# A nanobody at the strand edge of an Elizabethkingia DUF4286 protein

## The starting complex

The starting design is a 125-residue nanobody that lies against a helix and an adjacent β-strand of a DUF4286 domain-containing protein from Elizabethkingia. Structures and outcomes alike are computed rather than measured, so every statement about binding is a prediction from a modelled interface.

Target sequence: MSVLSVTFHVESKVQPQWYDFLEKEFPGLIENLYDLEKYIFSEVSSSYIDEGKNYNLLMIFGDHEIRAGFLLNEMQNLSEIIHGKFSQEEVMIFITELNPITKKL

Starting nanobody: QVQLVESGGGSVQAGGSLRLSCAASGNIDSLGAVGWFRQGPGKEREGVASILLKYGLTYYTDSVKGRFTISQDNAKNTIYLQMNSLKPEDTAMYFCAGSEDDSVLNLRPSFFDYWGRGTQVTVSS

Here is the predicted structure of the unmutated complex.
Amino acid sequence: MSVLSVTFHVESKVQPQWYDFLEKEFPGLIENLYDLEKYIFSEVSSSYIDEGKNYNLLMIFGDHEIRAGFLLNEMQNLSEIIHGKFSQEEVMIFITELNPITKKL
Amino acid sequence: QVQLVESGGGSVQAGGSLRLSCAASGNIDSLGAVGWFRQGPGKEREGVASILLKYGLTYYTDSVKGRFTISQDNAKNTIYLQMNSLKPEDTAMYFCAGSEDDSVLNLRPSFFDYWGRGTQVTVSS
């Protein structure tokens, strides 16, 4: 089991367009992602954010090789779809690999 | 510390091509991301392209998509900017910049810690 955490920081000025994207396009985007076993998409709850909002896409893969394949083949496509709609100043993408130590699912 | 040195700038006719090189030296294993920036006469410095070295993930500003390609060599010590279909509006001083952060795909200058001195690109009509 391997995990990829992708955080989107969304500027306040584009929140309406972001919500529209989440409603109309995001479900299709996620369903088309290759070798994705499970995911959780969440709005981040934090008192430390003074501008905009953060959204996290937590992706679960069967193993390390499947995650590596996703990073090589699909992550660029995901980022290009987002940045085809929003500039990097409007939506910033953060990427973190997580290797589970313990789990209860 | 990382040192960055740009090369490959010059003058070219509109529609032409150039390849810029960014040679990295010093503690290059700490380098997580590289970006190309440019500054035209009387303009603010703007992001052109960036790459997250760990993943090979790339981002391009809209005005260069489909024309410019950022890439890295196998040893991760040289980052290239292949510039095709050049236009007069691409005329600028081009800077290579580096960050130790390997997690952020962006073109904000404030995220980059190391800067080269720049190489001039001039595109004549």

Numbering is sequential along each chain and follows no antibody scheme. The nanobody's CDR2 loop covers the target's helix from Leu71 to His83 and reaches the strand, where binder Lys54 forms a salt bridge with target Glu97. CDR3 runs along that strand, pairing backbone to backbone with target Ile93 and Ile95, and also meets the loop bearing target Gln88 and Glu89.

Each step alters the best design so far, called the reference, and is compared with it. The changed residues always belong to the binder.

## CDR2 and the strand-pairing segment of CDR3

The first step makes the change Gly56→Ser in CDR2, where the glycine only grazes target Gln76. Predicted affinity is about the same, and the reference stays. Serine is just as marginal a neighbour of Gln76, which suggests that a small side chain here has little to engage.

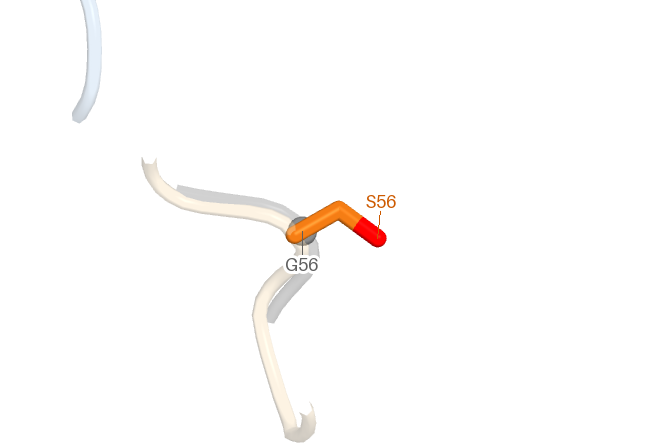
Gly56→Ser, with no target residue near enough to draw; in the close-ups the old side chain is gray, the new one orange and target residues blue. These views use one predicted model apiece and draw its polar contacts as dashes; some don't hold up in repeat predictions, and the text doesn't count them.

Ser103→Leu alters a CDR3 residue whose backbone hydrogen-bonds to that of target Ile95. The modelled interaction gets much weaker, and the change is dropped. The variant cannot be placed reliably on the target. Leucine has the same backbone groups as serine, so its larger, nonpolar side chain may be disturbing the way the loop meets the strand.

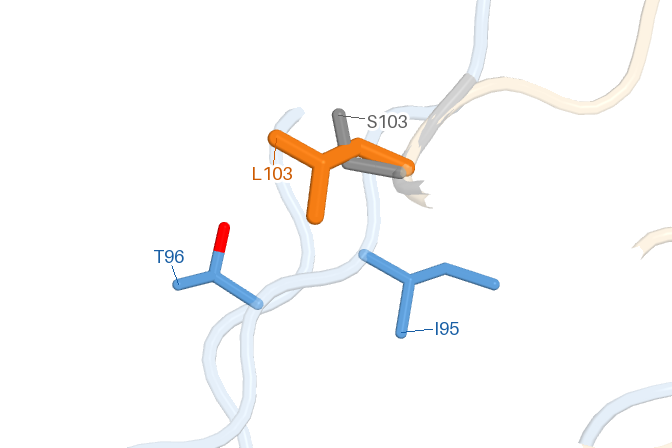
Ser103→Leu beside target Ile95 and Thr96.

The next step combines Tyr55→Pro with Leu105→Phe. In CDR2, Tyr55 rests against target Leu71, Ile95 and Glu97 and hydrogen-bonds to the glutamate; in CDR3, Leu105 pairs its backbone with target Ile93. Predicted affinity is far lower, so neither change is kept. No dependable binding geometry emerges. Proline could distort CDR2, or phenylalanine could crowd the space between helix and strand, but these possibilities cannot be separated.

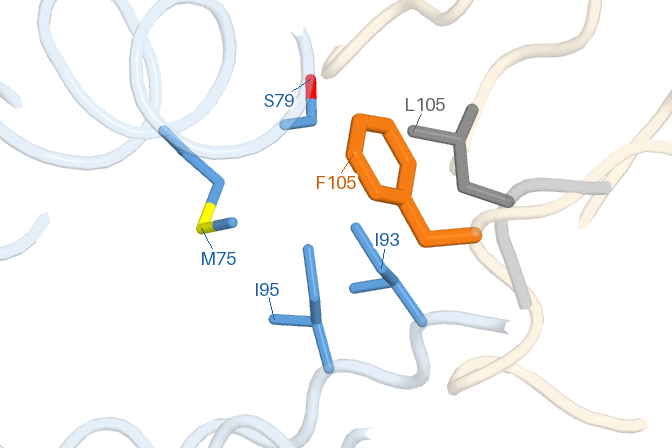
Leu105→Phe among target Met75, Ser79, Ile93 and Ile95.

Val104→Trp and Asn106→Asp are made together in CDR3. The valine lies against target Met92 and Phe94, while the asparagine brushes Gln88 and Met92. The pair is rejected, with a much weaker modelled interaction. The position of this variant on the target is uncertain. The bulk of the indole might be responsible, as might a new negative charge near an already acidic target surface.

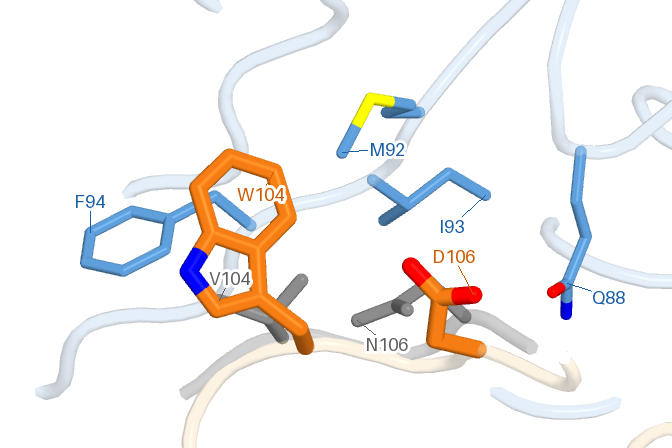
Val104→Trp and Asn106→Asp with target Gln88, Met92, Ile93 and Phe94.

## The Gln88 loop and the Ile95 patch

Arg108→Lys keeps a positive charge in CDR3. The arginine forms a salt bridge with target Glu11, hydrogen-bonds to the backbone of Glu89 and leans on Met92. The modelled interaction is essentially unchanged, and arginine stays. Lysine lies against Glu89 and Met92 without either polar bond, so those bonds seem to contribute little, perhaps because water competes for them.

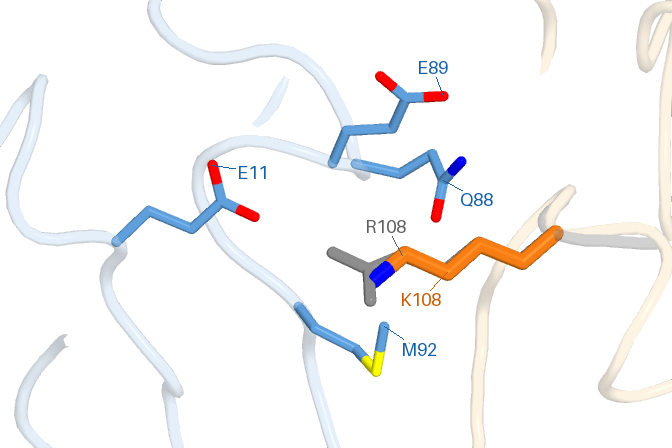
Arg108→Lys near target Glu11, Gln88, Glu89 and Met92.

Tyr55→Met is paired with Asn106→Gly, replacing the ring that covers target Leu71, Ile95 and Glu97 and the amide that skirts Gln88 and Met92. Predicted affinity is higher, and this variant becomes the reference. Methionine keeps the tyrosine's partners but gives up the hydrogen bond to Glu97, and glycine hardly reaches Gln88. Elsewhere, binder Leu57 gains contact with target Ile95, and binder Arg108 bonds to the backbone of Gln88. A flexible methionine may fit the hydrophobic patch better, or glycine may let CDR3 settle; neither can be credited alone.

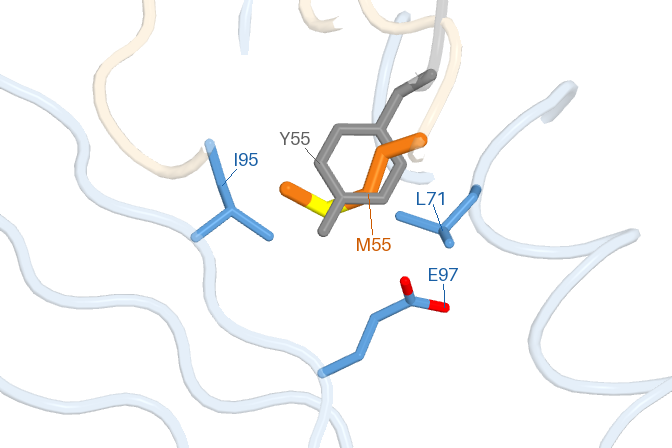
Tyr55→Met against target Leu71, Ile95 and Glu97.

Ser103→Thr and Gly106→Ala each add a methyl group, one to a residue backbone-paired with target Ile95 and the other to a residue at the fringe of Gln88. The modelled interaction gets weaker, and both are discarded. Threonine preserves the pairing and adds contact with Ile95, while alanine remains peripheral. The contacts do not explain the decline, although either methyl could restrict the loop's conformation.

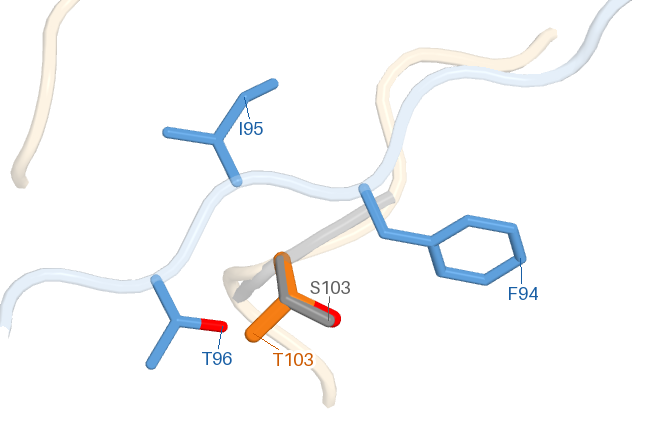
Ser103→Thr beside target Phe94, Ile95 and Thr96.

Leu107→Ser changes a CDR3 residue that, in the current reference, holds target Gln88 through a backbone hydrogen bond. The result is a higher predicted affinity, and serine is carried forward. The backbone bond persists, while binder Arg108 loses its bonds to the backbones of Gln88 and Glu89 and its contact with Met92. The gain is not evident from these contacts. A small polar residue may simply suit this polar loop better than a leucine with little to bury itself against.

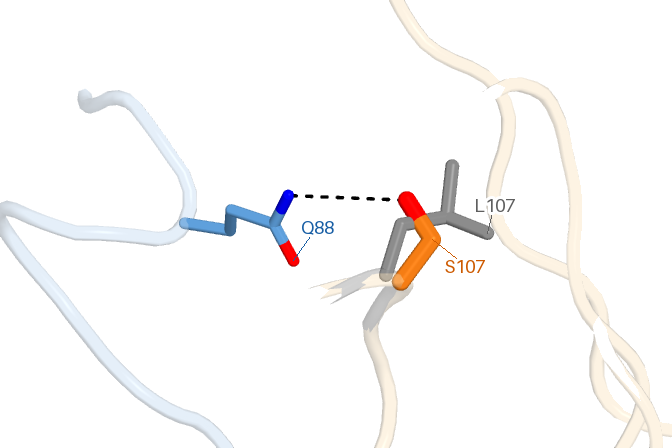
Leu107→Ser next to target Gln88.

## The helix face and the strand edge

Leu57→Ile rearranges a CDR2 side chain that spans target Leu71, Met75 and Gln76 on the helix and Ile95 on the strand. Predicted affinity is lower, so leucine remains. Isoleucine keeps the hydrophobic partners but lets go of Gln76, and binder Leu105 loses a contact it has acquired with Ile95. Since the two isomers are similarly hydrophobic, shape is the likely cause: branching nearer the backbone may fill this site less well.

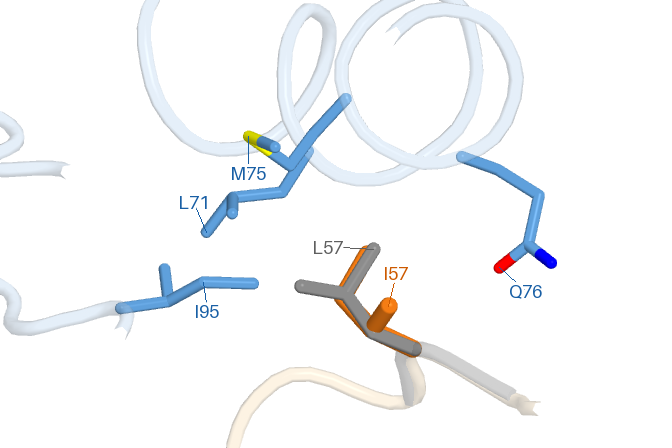
Leu57→Ile among target Leu71, Met75, Gln76 and Ile95.

Leu57→Tyr comes with Thr58→Ile, altering the same bridging leucine and a neighbour that hydrogen-bonds to target Gln76 through both backbone and side chain. The modelled interaction gets far weaker, and the reference is retained. The model offers no trustworthy placement for this variant. Tyrosine may be too large for the leucine's site, and isoleucine lacks threonine's hydroxyl, so either change could account for the loss.

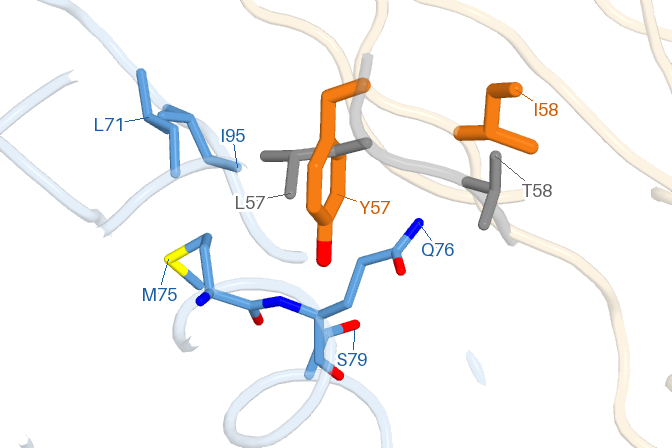
Leu57→Tyr and Thr58→Ile with target Leu71, Met75, Gln76, Ser79 and Ile95.

Ser103→Tyr and Leu105→Ile change both strand-pairing residues. The serine bonds to the backbone of target Ile95, and the leucine bonds to that of Ile93 while touching Ile95. Predicted affinity falls steeply, and neither is adopted. Yet the backbone bonds survive, tyrosine meets Phe94, and isoleucine lies against both Ile93 and Ile95. The added contacts leave the result unexplained, though it is consistent with the other variants that enlarge position 103.

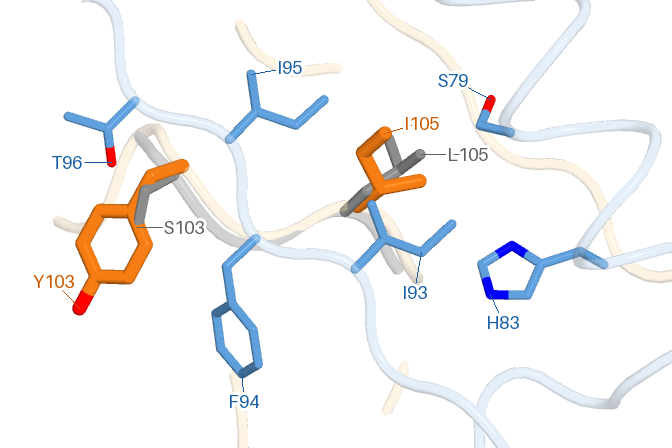
Leu105→Ile and Ser103→Tyr with target Ser79, His83 and Ile93 through Thr96.

Gly106→Lys introduces a long, charged side chain where glycine makes only glancing contact with target Gln88. With a much weaker modelled interaction, the variant is set aside. It has no well-defined position on the target. As this is the only change, position 106 evidently matters despite its slight contact, perhaps because space is limited or because the loop benefits from glycine's backbone freedom.

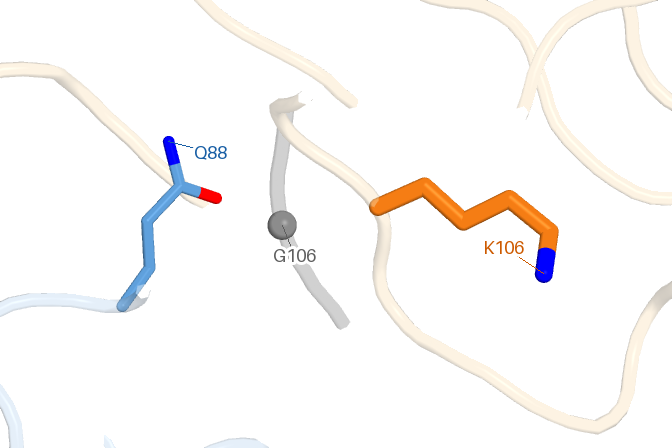
Gly106→Lys, laid onto the reference's pose, near target Gln88.

## The surface from His83 to Phe94

Val104→Tyr enlarges a CDR3 residue that now touches only target Phe94. The modelled interaction gets stronger, making this variant the reference. Tyrosine covers both Met92 and Phe94 and hydrogen-bonds to Gln88. Binder Arg108 also regains Met92, and binder Phe111 reaches Phe94. The phenol probably suits this site because it lays a ring over the hydrophobic strand surface while offering a hydroxyl to the polar loop. Size alone therefore seems an incomplete explanation for the earlier result with tryptophan and Asp106.

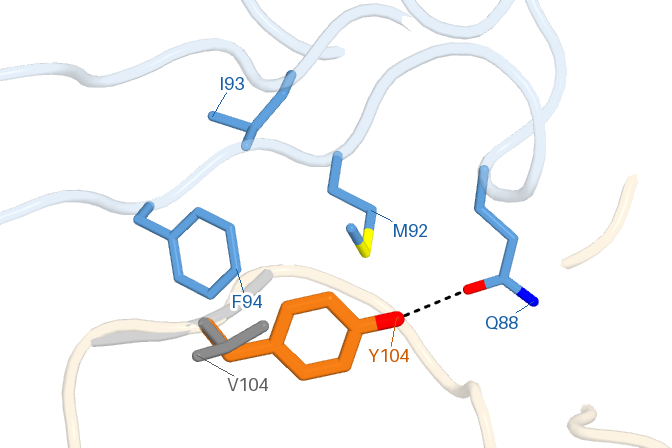
Val104→Tyr with target Gln88, Met92, Ile93 and Phe94.

Tyr59→His substitutes a smaller ring for a CDR2 tyrosine that rests against target His83 and Gln88. Predicted affinity holds about level, and tyrosine is retained. Histidine keeps His83 but not Gln88, and binder Ser107 loses a side-chain hydrogen bond that it makes to Gln88 in the reference. A ring against His83 may be most of what this position needs.

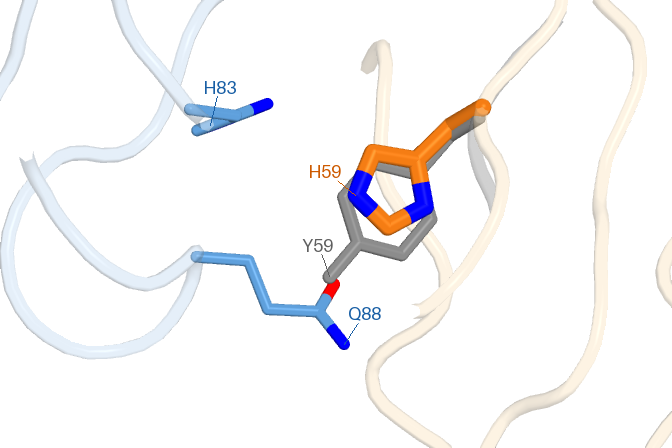
Tyr59→His beside target His83 and Gln88.

Tyr104→Arg is combined with Leu105→Thr. The tyrosine links target Gln88, Met92 and Phe94, and the leucine pairs with Ile93 and touches Ile95. Predicted affinity is much lower, and both changes are abandoned. Arginine keeps only Phe94. Threonine preserves the pairing, adds a hydrogen bond to the backbone of Ile93 and contacts both isoleucines. Binder Ser107 and Arg108 each lose a bond to Gln88, and Phe111 leaves Phe94. Losing the ring and placing a polar group among hydrophobic residues are both plausible causes.

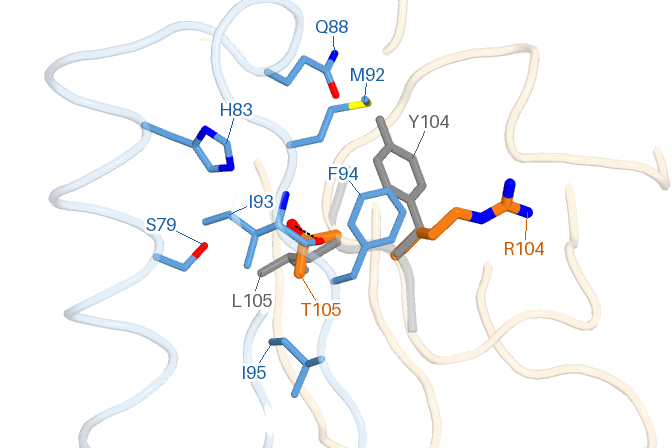
Leu105→Thr and Tyr104→Arg with target Ser79, His83, Gln88 and Met92 through Ile95.

Gly106→His puts a ring where glycine scarcely meets target Gln88. The modelled interaction becomes far weaker, so glycine stays. Histidine presses against Gln88, but binder Tyr104 and Arg108 lose their hydrogen bonds to that residue, and Phe111 loses Phe94. The new side chain seems to gain its contact by displacing more useful ones, in keeping with a shortage of room for lysine.

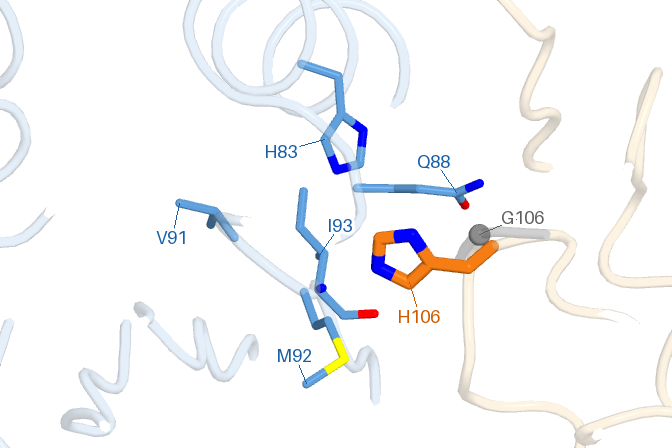
Gly106→His among target His83, Gln88, Val91, Met92 and Ile93.

## The complex as a whole

The best design carries Tyr55→Met, Val104→Tyr, Asn106→Gly and Leu107→Ser. Its predicted affinity is far higher than that of the starting nanobody, and its interface is modelled with confidence.

Final nanobody: QVQLVESGGGSVQAGGSLRLSCAASGNIDSLGAVGWFRQGPGKEREGVASILLKMGLTYYTDSVKGRFTISQDNAKNTIYLQMNSLKPEDTAMYFCAGSEDDSYLGSRPSFFDYWGRGTQVTVSS

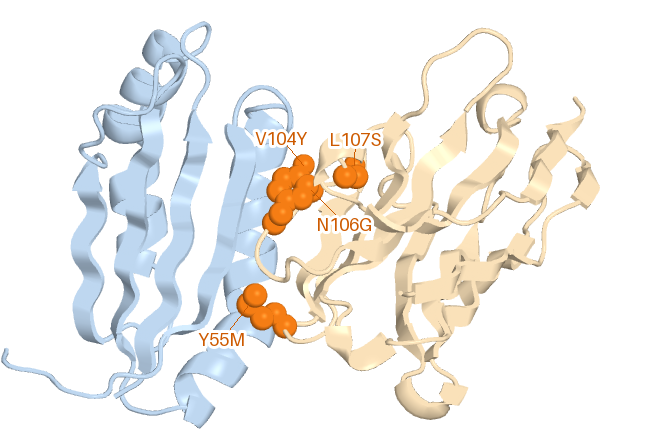
The final complex, with the target pale blue, the binder pale orange and side chains that differ from the start as orange spheres.

## What the target wants from a binder

Along the target's strand, the predictions favor backbone pairing with Ile95 and Ile93 through a small serine at binder position 103 and leucine at 105, although replacements at 105 are only tested alongside other changes. Between them, tyrosine at 104 covers target Met92 and Phe94, supported by binder Phe111, and reaches Gln88. Beside the Gln88 loop, glycine at 106 and a small polar serine at 107 are favored.

On the helix side, the predictions favor leucine at binder position 57 and accommodate methionine at 55, both against the target's hydrophobic patch around Ile95. Binder Thr58 and Lys54 keep polar links to target Gln76 and Glu97, though neither is tested alone. Positions 56, 59 and 108 tolerate conservative changes.

The things to avoid are bulk at 103 or 106, β-branching at 57, and extra contacts that come at the expense of the hydrogen bonds around target Gln88.